The starting design was a 64-residue minibinder set against a largely helical face of a STAS domain-containing protein from Nocardioides.

Target sequence: MELVDNDGAIELTGRLDGRSSAEVREALYDHIERHPDEDVRVDVTHVESIDVTALNLLAAAALKVRRAGGQVVLVGCSPALRRVVAYRGWRRLFRLERAASE

Starting binder: SAAVRNALFFIKDFREDEKDKLSPETRERAERIIKRFLEEVERGEPDESPDDFIDRLIRILLND

Here is the predicted structure of the unmutated complex.
Amino acid sequence: MELVDNDGAIELTGRLDGRSSAEVREALYDHIERHPDEDVRVDVTHVESIDVTALNLLAAAALKVRRAGGQVVLVGCSPALRRVVAYRGWRRLFRLERAASE
Amino acid sequence: SAAVRNALFFIKDFREDEKDKLSPETRERAERIIKRFLEEVERGEPDESPDDFIDRLIRILLND
Repeated sequence: MELVDNDGAIELTGRLDGRSSAEVREALYDHIERHPDEDVRVDVTHVESIDVTALNLLAAAALKVRRAGGQVVLVGCSPALRRVVAYRGWRRLFRLERAASE
Repeated sequence: SAAVRNALFFIKDFREDEKDKLSPETRERAERIIKRFLEEVERGEPDESPDDFIDRLIRILLND
């Protein structure tokens, strides 16, 4: 799993699971602190898989951002990830966008 | 475990930054399940998985 925080978006690559959860948590919460009341963009275009632990981290961050007046935007959300978000009833918690075309 | 660490982090964040922004009813519900989870972790026998606990807490906070 790789993570890049470029002030406009947090870019995640690879497999998001319990091994990466501390790194993802720290990056998300640091970004939220630096950008209060703003939307937080998380690029998941290159995410190969996500487990329940990682998904719960994203949901917790999304709740915090929502209460601060913004929204977590999942950019490049695959059909599989969209189904998982819908199955858990968390569709309203995230804004889901496709990756920008080349 | 990573899931326990995430739950403990979420509890700390909730208590420091979020709970005073909630209705009293929602805050009491959240604190009740947090207290039970922490007691179970102290015993070393959590009945509820940490991931299920986080899920349940998120759902309580969403309904505020």

Every structure and outcome here came from computation, and no affinity was measured.

On the binder's first helix, Phe9 lay against target Arg25 and Tyr29, and Phe10 against Ala60, while Asp13, Asp17 and Glu18 formed salt bridges with target Lys64. On its third helix, Asp51 hydrogen-bonded to target Thr53 and Asn56, Asp55 paired with target Arg88, and Ile58, Leu61 and Leu62 covered a hydrophobic patch including target Leu63, Trp90 and Leu93. Each variant was compared with its parent, the best binder up to that point.

## Variant 1

With valine in place of Ile54, predicted affinity improved. Both side chains, on the binder's third helix, rested against target Asn56, while binder Asn6 shifted from target Arg25 and Leu57 to Thr53. Neither observation clearly explained the gain. Val54 was carried forward.

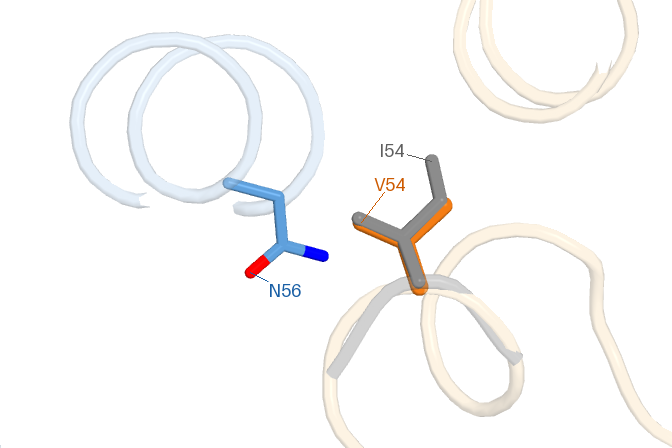
Valine (orange, new) in place of Ile54 (gray, old), beside target Asn56 (blue). The close-ups each come from a single predicted structure, whose polar contacts are dashed; the text goes by what most predictions agree on, which may be fewer bonds.

## Variant 2

The variant with glycine in place of Ala3, tryptophan in place of Phe10, asparagine in place of Asp17 and leucine in place of Asp55 probably bound far worse, by prediction. Salt bridges from positions 17 and 55 to target Lys64 and Arg88 disappeared, although Leu55 packed against Arg88 and Trp90. Trp10 still met target Ala60, but binder Ile58 no longer did. No single mutation could be blamed.

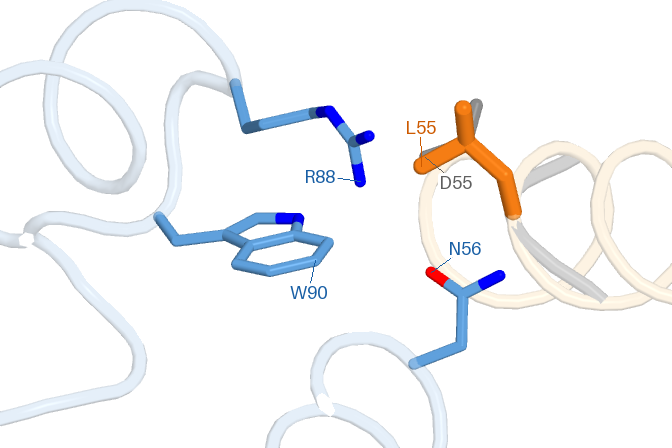
Leucine in place of Asp55, with target Asn56, Arg88 and Trp90.

## Variant 3

With asparagine in place of Asp51, computed affinity came out far behind the parent's. The amide kept the same contacts with target Val52, Thr53 and Asn56. Elsewhere, binder Glu18 lost its salt bridge to target Lys64, and Ile58 moved from target Ala60 to Leu63. Nothing local explained so large a drop.

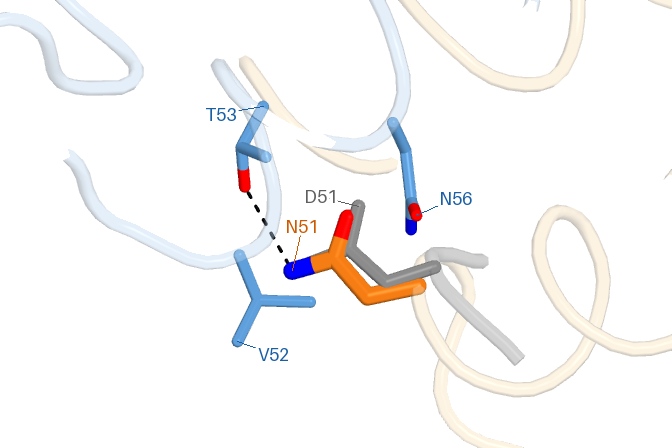
Asparagine in place of Asp51, with target Val52, Thr53 and Asn56.

## Variant 4

Predicted affinity fell with glycine in place of Ala3, glutamate in place of Asp17 and glycine in place of Arg59. Glu17 only grazed target Lys64, Gly59 gave up the hydrogen bond to target Arg88's backbone, and binder Ile58 left target Trp90. The flexible glycines may also have loosened both helices.

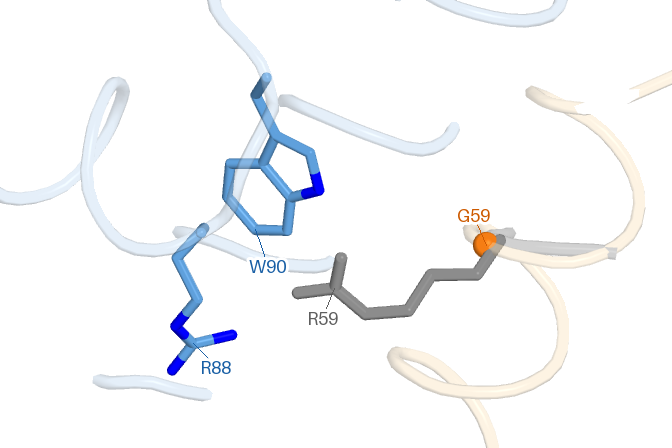
Glycine in place of Arg59, with target Arg88 and Trp90.

## Variant 5

The variant carrying phenylalanine in place of Asn6, arginine in place of Lys21 and isoleucine in place of Asp55 was predicted to bind better. Where Asn6 had touched only target Thr53, the ring spread across Arg25, Asn56, Leu57 and Ala60. Ile55 traded a salt bridge for packing against target Arg88 and Trp90, while position 21 lost its hydrogen bond to target Arg67. Added nonpolar burial plausibly outweighed the polar losses, though no mutation was isolated. All three were kept.

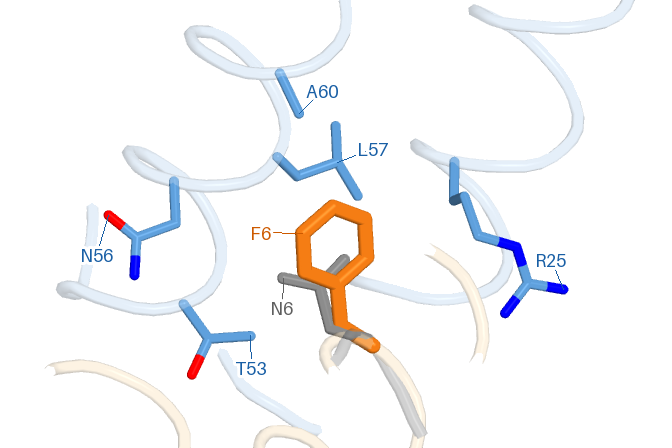
Phenylalanine in place of Asn6, with target Arg25, Thr53, Asn56, Leu57 and Ala60.

## Variant 6

With valine in place of Phe9, glutamate in place of Asp51, glutamine in place of Ile58 and tyrosine in place of Leu62, modelled affinity trailed the parent's badly. No reliable binding arrangement emerged. Ile58 had covered target Ala59, Ala60 and Trp90, and Leu62 had met Leu93, so polar groups there may have been costly to bury.

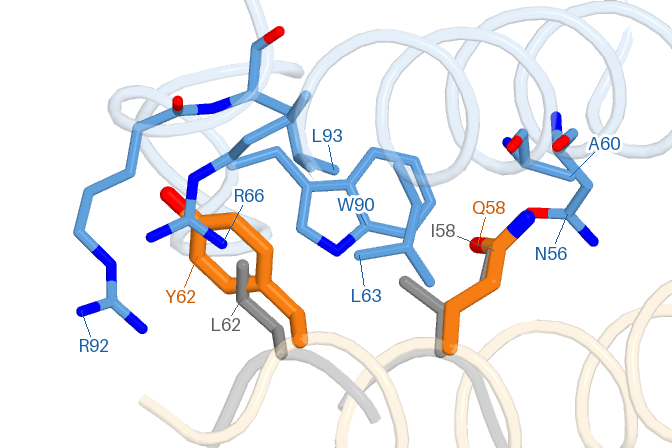
Tyrosine in place of Leu62 and glutamine in place of Ile58, overlaid on the parent's pose near target Leu63, Trp90 and Leu93.

## Variant 7

Expected affinity dropped sharply with tyrosine in place of Phe6, asparagine in place of Glu18, proline in place of Asp51 and methionine in place of Leu61. The binder could not be placed with confidence. Proline lacks a backbone NH and may have disrupted position 51's hydrogen bonding to target Thr53 and Asn56, but the other mutations could have contributed.

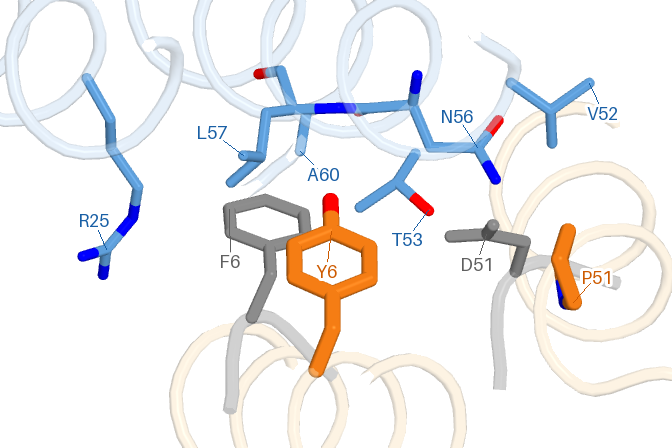
Tyrosine in place of Phe6 and proline in place of Asp51, with target Arg25, Thr53, Asn56 and Leu57.

## Variant 8

The variant with arginine in place of Ala2, phenylalanine in place of Ala3, tyrosine in place of Phe6 and glutamate in place of Arg21 was predicted to bind much worse. Tyr6 hydrogen-bonded to target Asn56 but lost Arg25 and Ala60, as though its hydroxyl had redirected the ring. Arg2 left target Gly18, and neither Phe3 nor Glu21 found a lasting partner.

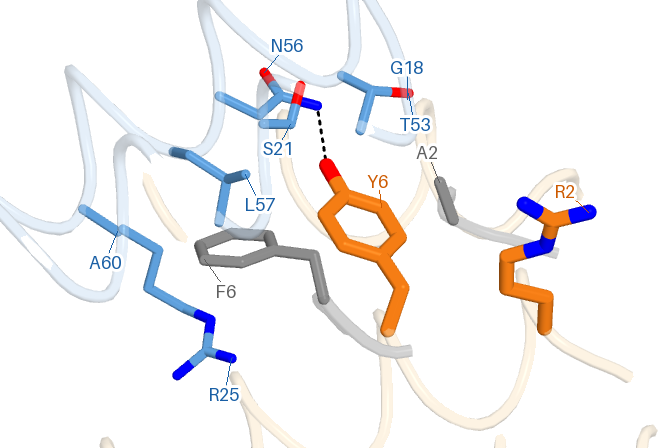
Tyrosine in place of Phe6 and arginine in place of Ala2, with target Gly18, Arg25, Asn56 and Ala60.

## Variant 9

With serine in place of Ala2, predicted affinity came out about even with the parent's. Both small residues sat against target Gly18, and the hydroxyl added no hydrogen bond to the target. Ala2 stayed.

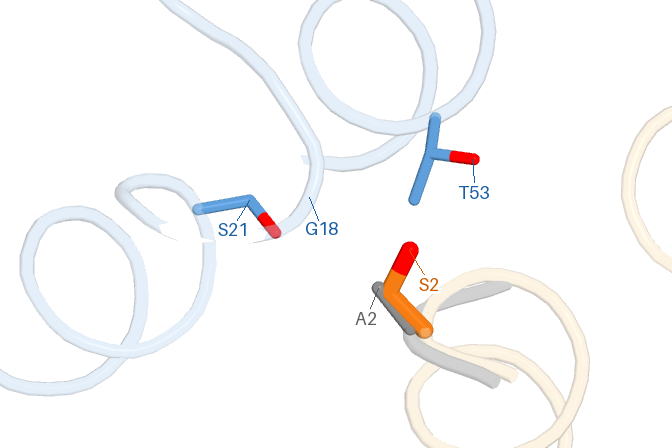
Serine in place of Ala2, with target Gly18, Ser21 and Thr53.

## Variant 10

Computed affinity rose with alanine in place of Glu18, serine in place of Asp47, asparagine in place of Asp51 and aspartate in place of Arg59. Arg59 had lost its steady contacts by then, whereas Asp59 hydrogen-bonded to target Trp90 and removed a positive charge near target Arg88. Ala18 packed against target Arg67, whose salt bridge passed from binder Glu18 to Asp13 and Asp17. Ser47, in a loop, made no steady contact.

Asn51 kept aspartate's contacts. Since it had fared badly alone, either its effect depended on context or the other mutations outweighed it. All four were carried forward.

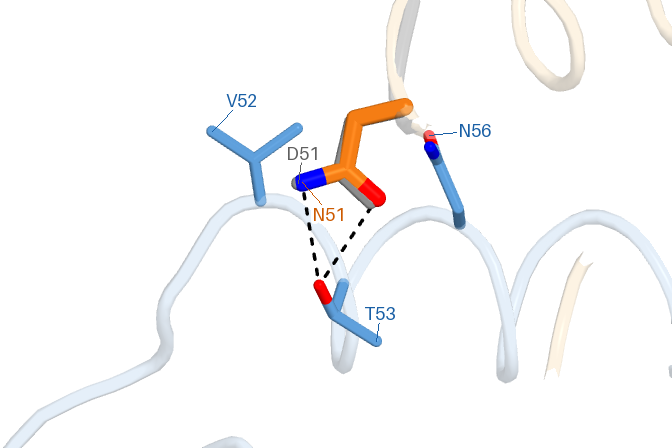
Asparagine in place of Asp51, with target Val52, Thr53 and Asn56.

## Variant 11

The variant with tryptophan in place of Leu61 was expected to bind far worse. The indole kept target Leu63 and reached Arg67, but Arg67 lost its contacts with binder Asp13 and Ala18, and binder Phe6 left target Ala60. The bulky ring probably disturbed the surrounding fit.

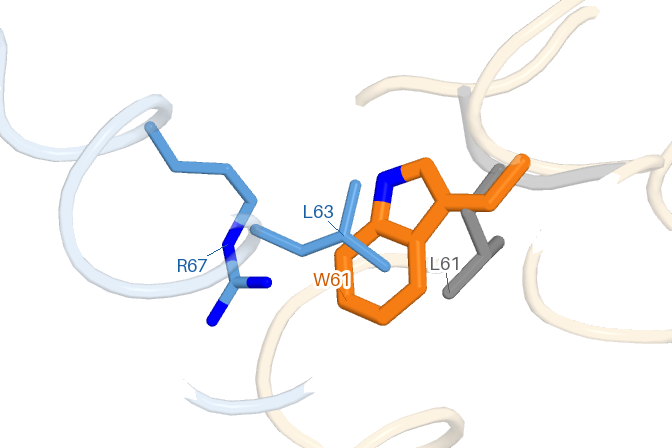
Tryptophan in place of Leu61, with target Leu63 and Arg67.

## Variant 12

With threonine in place of Phe9, alanine in place of Leu61 and valine in place of Leu62, predicted affinity fell far short of the parent's. No dependable docking was found. Each side chain shrank, presumably stripping cover from target Arg25 and Tyr29 on one side and Leu63 and Leu93 on the other.

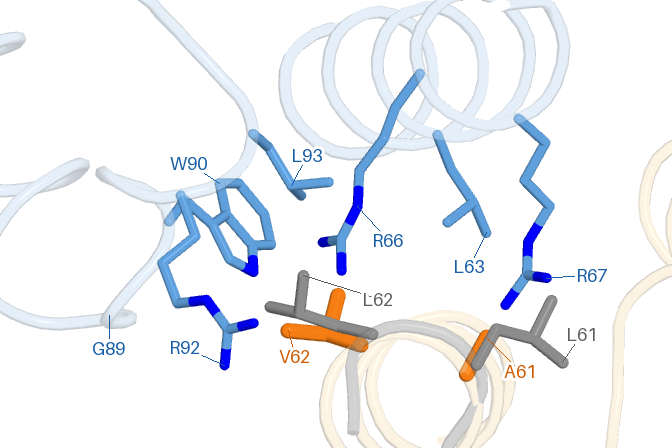
Valine in place of Leu62 and alanine in place of Leu61, with target Leu63, Arg92 and Leu93.

## Variant 13

Modelled affinity was greatly reduced with isoleucine in place of Ala2, tryptophan in place of Phe10, glycine in place of Val54 and tyrosine in place of Ile55. Ile2 newly reached target Arg19, and Tyr55 hydrogen-bonded to target Arg88's backbone. However, Gly54 scarcely met target Asn56, binder Asp59 lost its bond to target Trp90, and binder Phe6 left target Ala60. The new contacts apparently could not offset the disturbed fit.

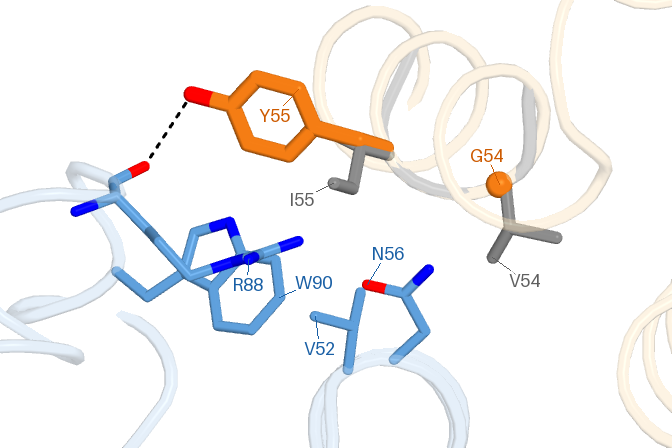
Tyrosine in place of Ile55 and glycine in place of Val54, with target Asn56, Arg88 and Trp90.

## Variant 14

The variant with tyrosine in place of Ala3, alanine in place of Asn51 and phenylalanine in place of Leu62 probably bound far worse, by prediction. Its placement was uncertain. Alanine offered no polar side chain to target Thr53, and a rigid ring may not have fitted leucine's spot among target Leu63, Arg92 and Leu93.

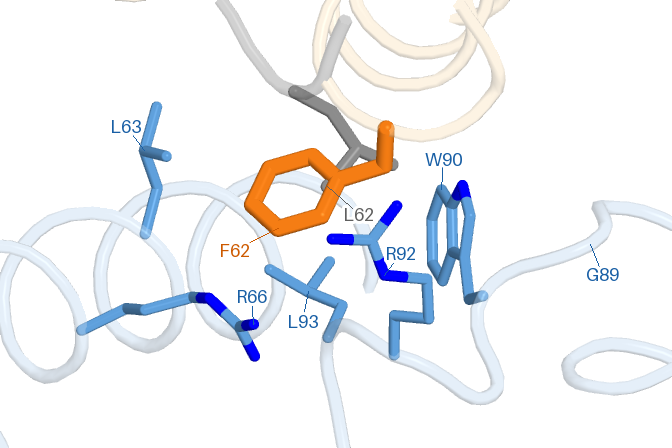
Phenylalanine in place of Leu62, with target Leu63, Arg92 and Leu93.

## Variant 15

With leucine in place of Phe6, aspartate in place of Phe10, glycine in place of Ala18 and tryptophan in place of Val54, computed affinity ended well behind the parent's. No trustworthy complex resulted. Possible causes included the loss of both rings over target Ala60, a charge on that nonpolar surface, and crowding at target Asn56.

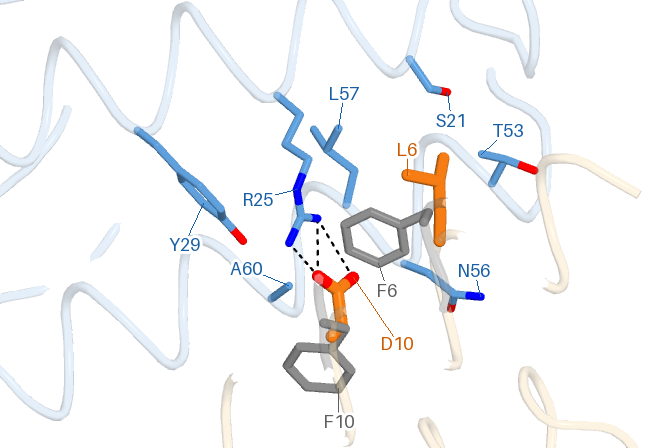
Leucine in place of Phe6 and aspartate in place of Phe10, with target Arg25, Leu57 and Ala60.

## Variant 16

Predicted affinity was essentially unchanged with valine in place of Ile55. The shorter branched side chain still lay against target Trp90, suggesting that the extra carbon mattered little. The parent was retained.

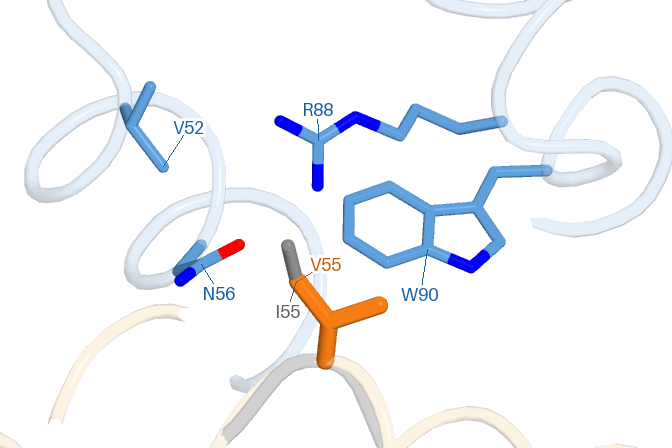
Valine in place of Ile55, with target Arg88 and Trp90.

## Variant 17

The variant with serine in place of Ala2, serine in place of Ala3, aspartate in place of Phe9 and glutamate in place of Ile55 was predicted to bind much worse. Glu55 formed a salt bridge with target Arg88, but Asp9 lost target Tyr29. Binder Asp13 abandoned target Lys64 and Arg67 for Arg25, and Phe6 left target Ala60, suggesting that the first helix had shifted.

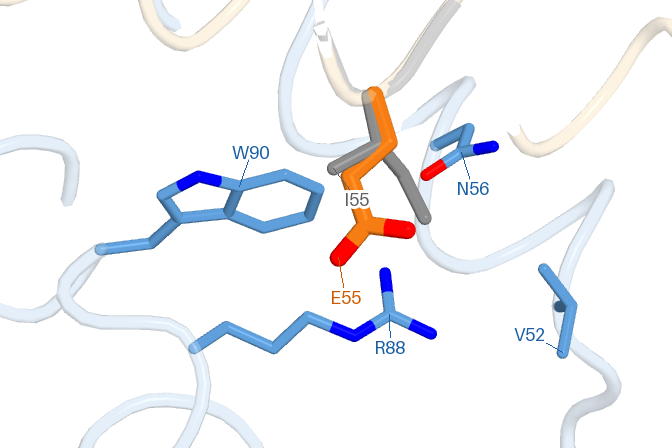
Glutamate in place of Ile55, with target Arg88 and Trp90.

## Variant 18

With glutamate in place of Phe9, aspartate in place of Asn51 and arginine in place of Asp59, expected affinity came out behind the parent's. Glu9 exchanged aromatic packing for a salt bridge with target Arg25, Arg59 lost the bond to target Trp90, and position 51 kept its contacts. Binder Asp13 and Asp17 also parted from target Lys64 and Arg67, respectively. The new ion pair apparently did not repay these losses.

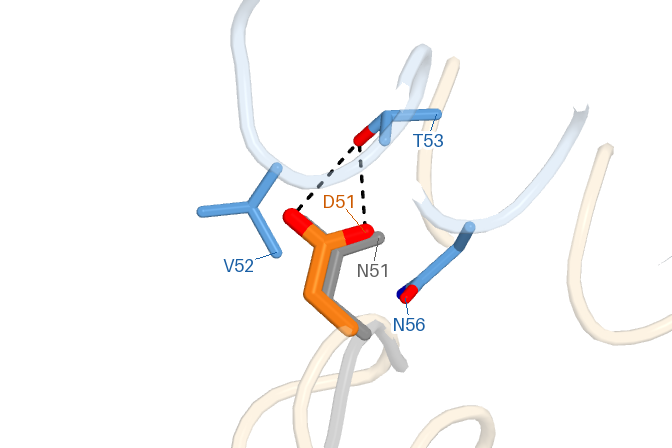
Aspartate in place of Asn51, with target Val52, Thr53 and Asn56.

## Variant 19

Predicted affinity fell steeply with tyrosine in place of Asn51. No convincing bound position remained. The ring was probably too large for the site where asparagine had nestled against target Val52 and hydrogen-bonded to Thr53 and Asn56.

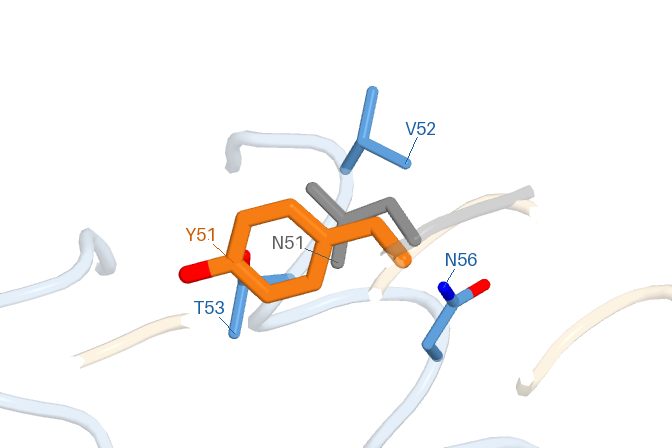
Tyrosine in place of Asn51, overlaid on the parent's pose beside target Val52, Thr53 and Asn56.

## The resulting design

Variant 10 was the best overall, with a confidently modelled interface and far better predicted binding than the start. It carried Phe6, Ala18, Arg21, Ser47, Asn51, Val54, Ile55 and Asp59.

Final binder: SAAVRFALFFIKDFREDAKDRLSPETRERAERIIKRFLEEVERGEPSESPNDFVIRLIDILLND

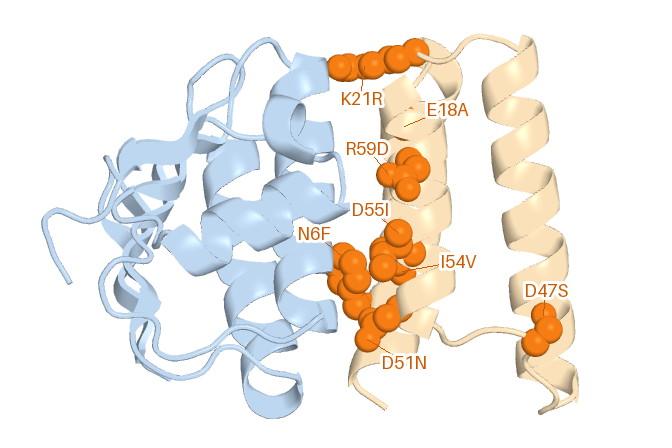
The whole final complex, with the target pale blue, the binder pale orange and side chains differing from the start as orange spheres.

## What this target wants

On the binder's first helix, the predictions favored phenylalanines at 6, 9 and 10, covering target Arg25, Tyr29, Leu57 and Ala60, and aspartates at 13 and 17 facing target Lys64 and Arg67. Alanine or serine suited position 2, against target Gly18.

On the third helix, they favored a compact polar residue at 51 for target Thr53 and Asn56, with the choice between asparagine and aspartate apparently depending on context. Valine suited 54, and isoleucine or valine suited 55, beside target Trp90, to which Asp59 added a hydrogen bond. Ile58, Leu61 and Leu62 supplied aliphatic packing around target Leu63.

The clearest things to avoid, each tested alone, were tyrosine at 51 and tryptophan at 61. Combined mutations also argued, less directly, against glycines in the helices, smaller or aromatic residues at 62, and trading the first helix's phenylalanines for acids, even when a new salt bridge formed.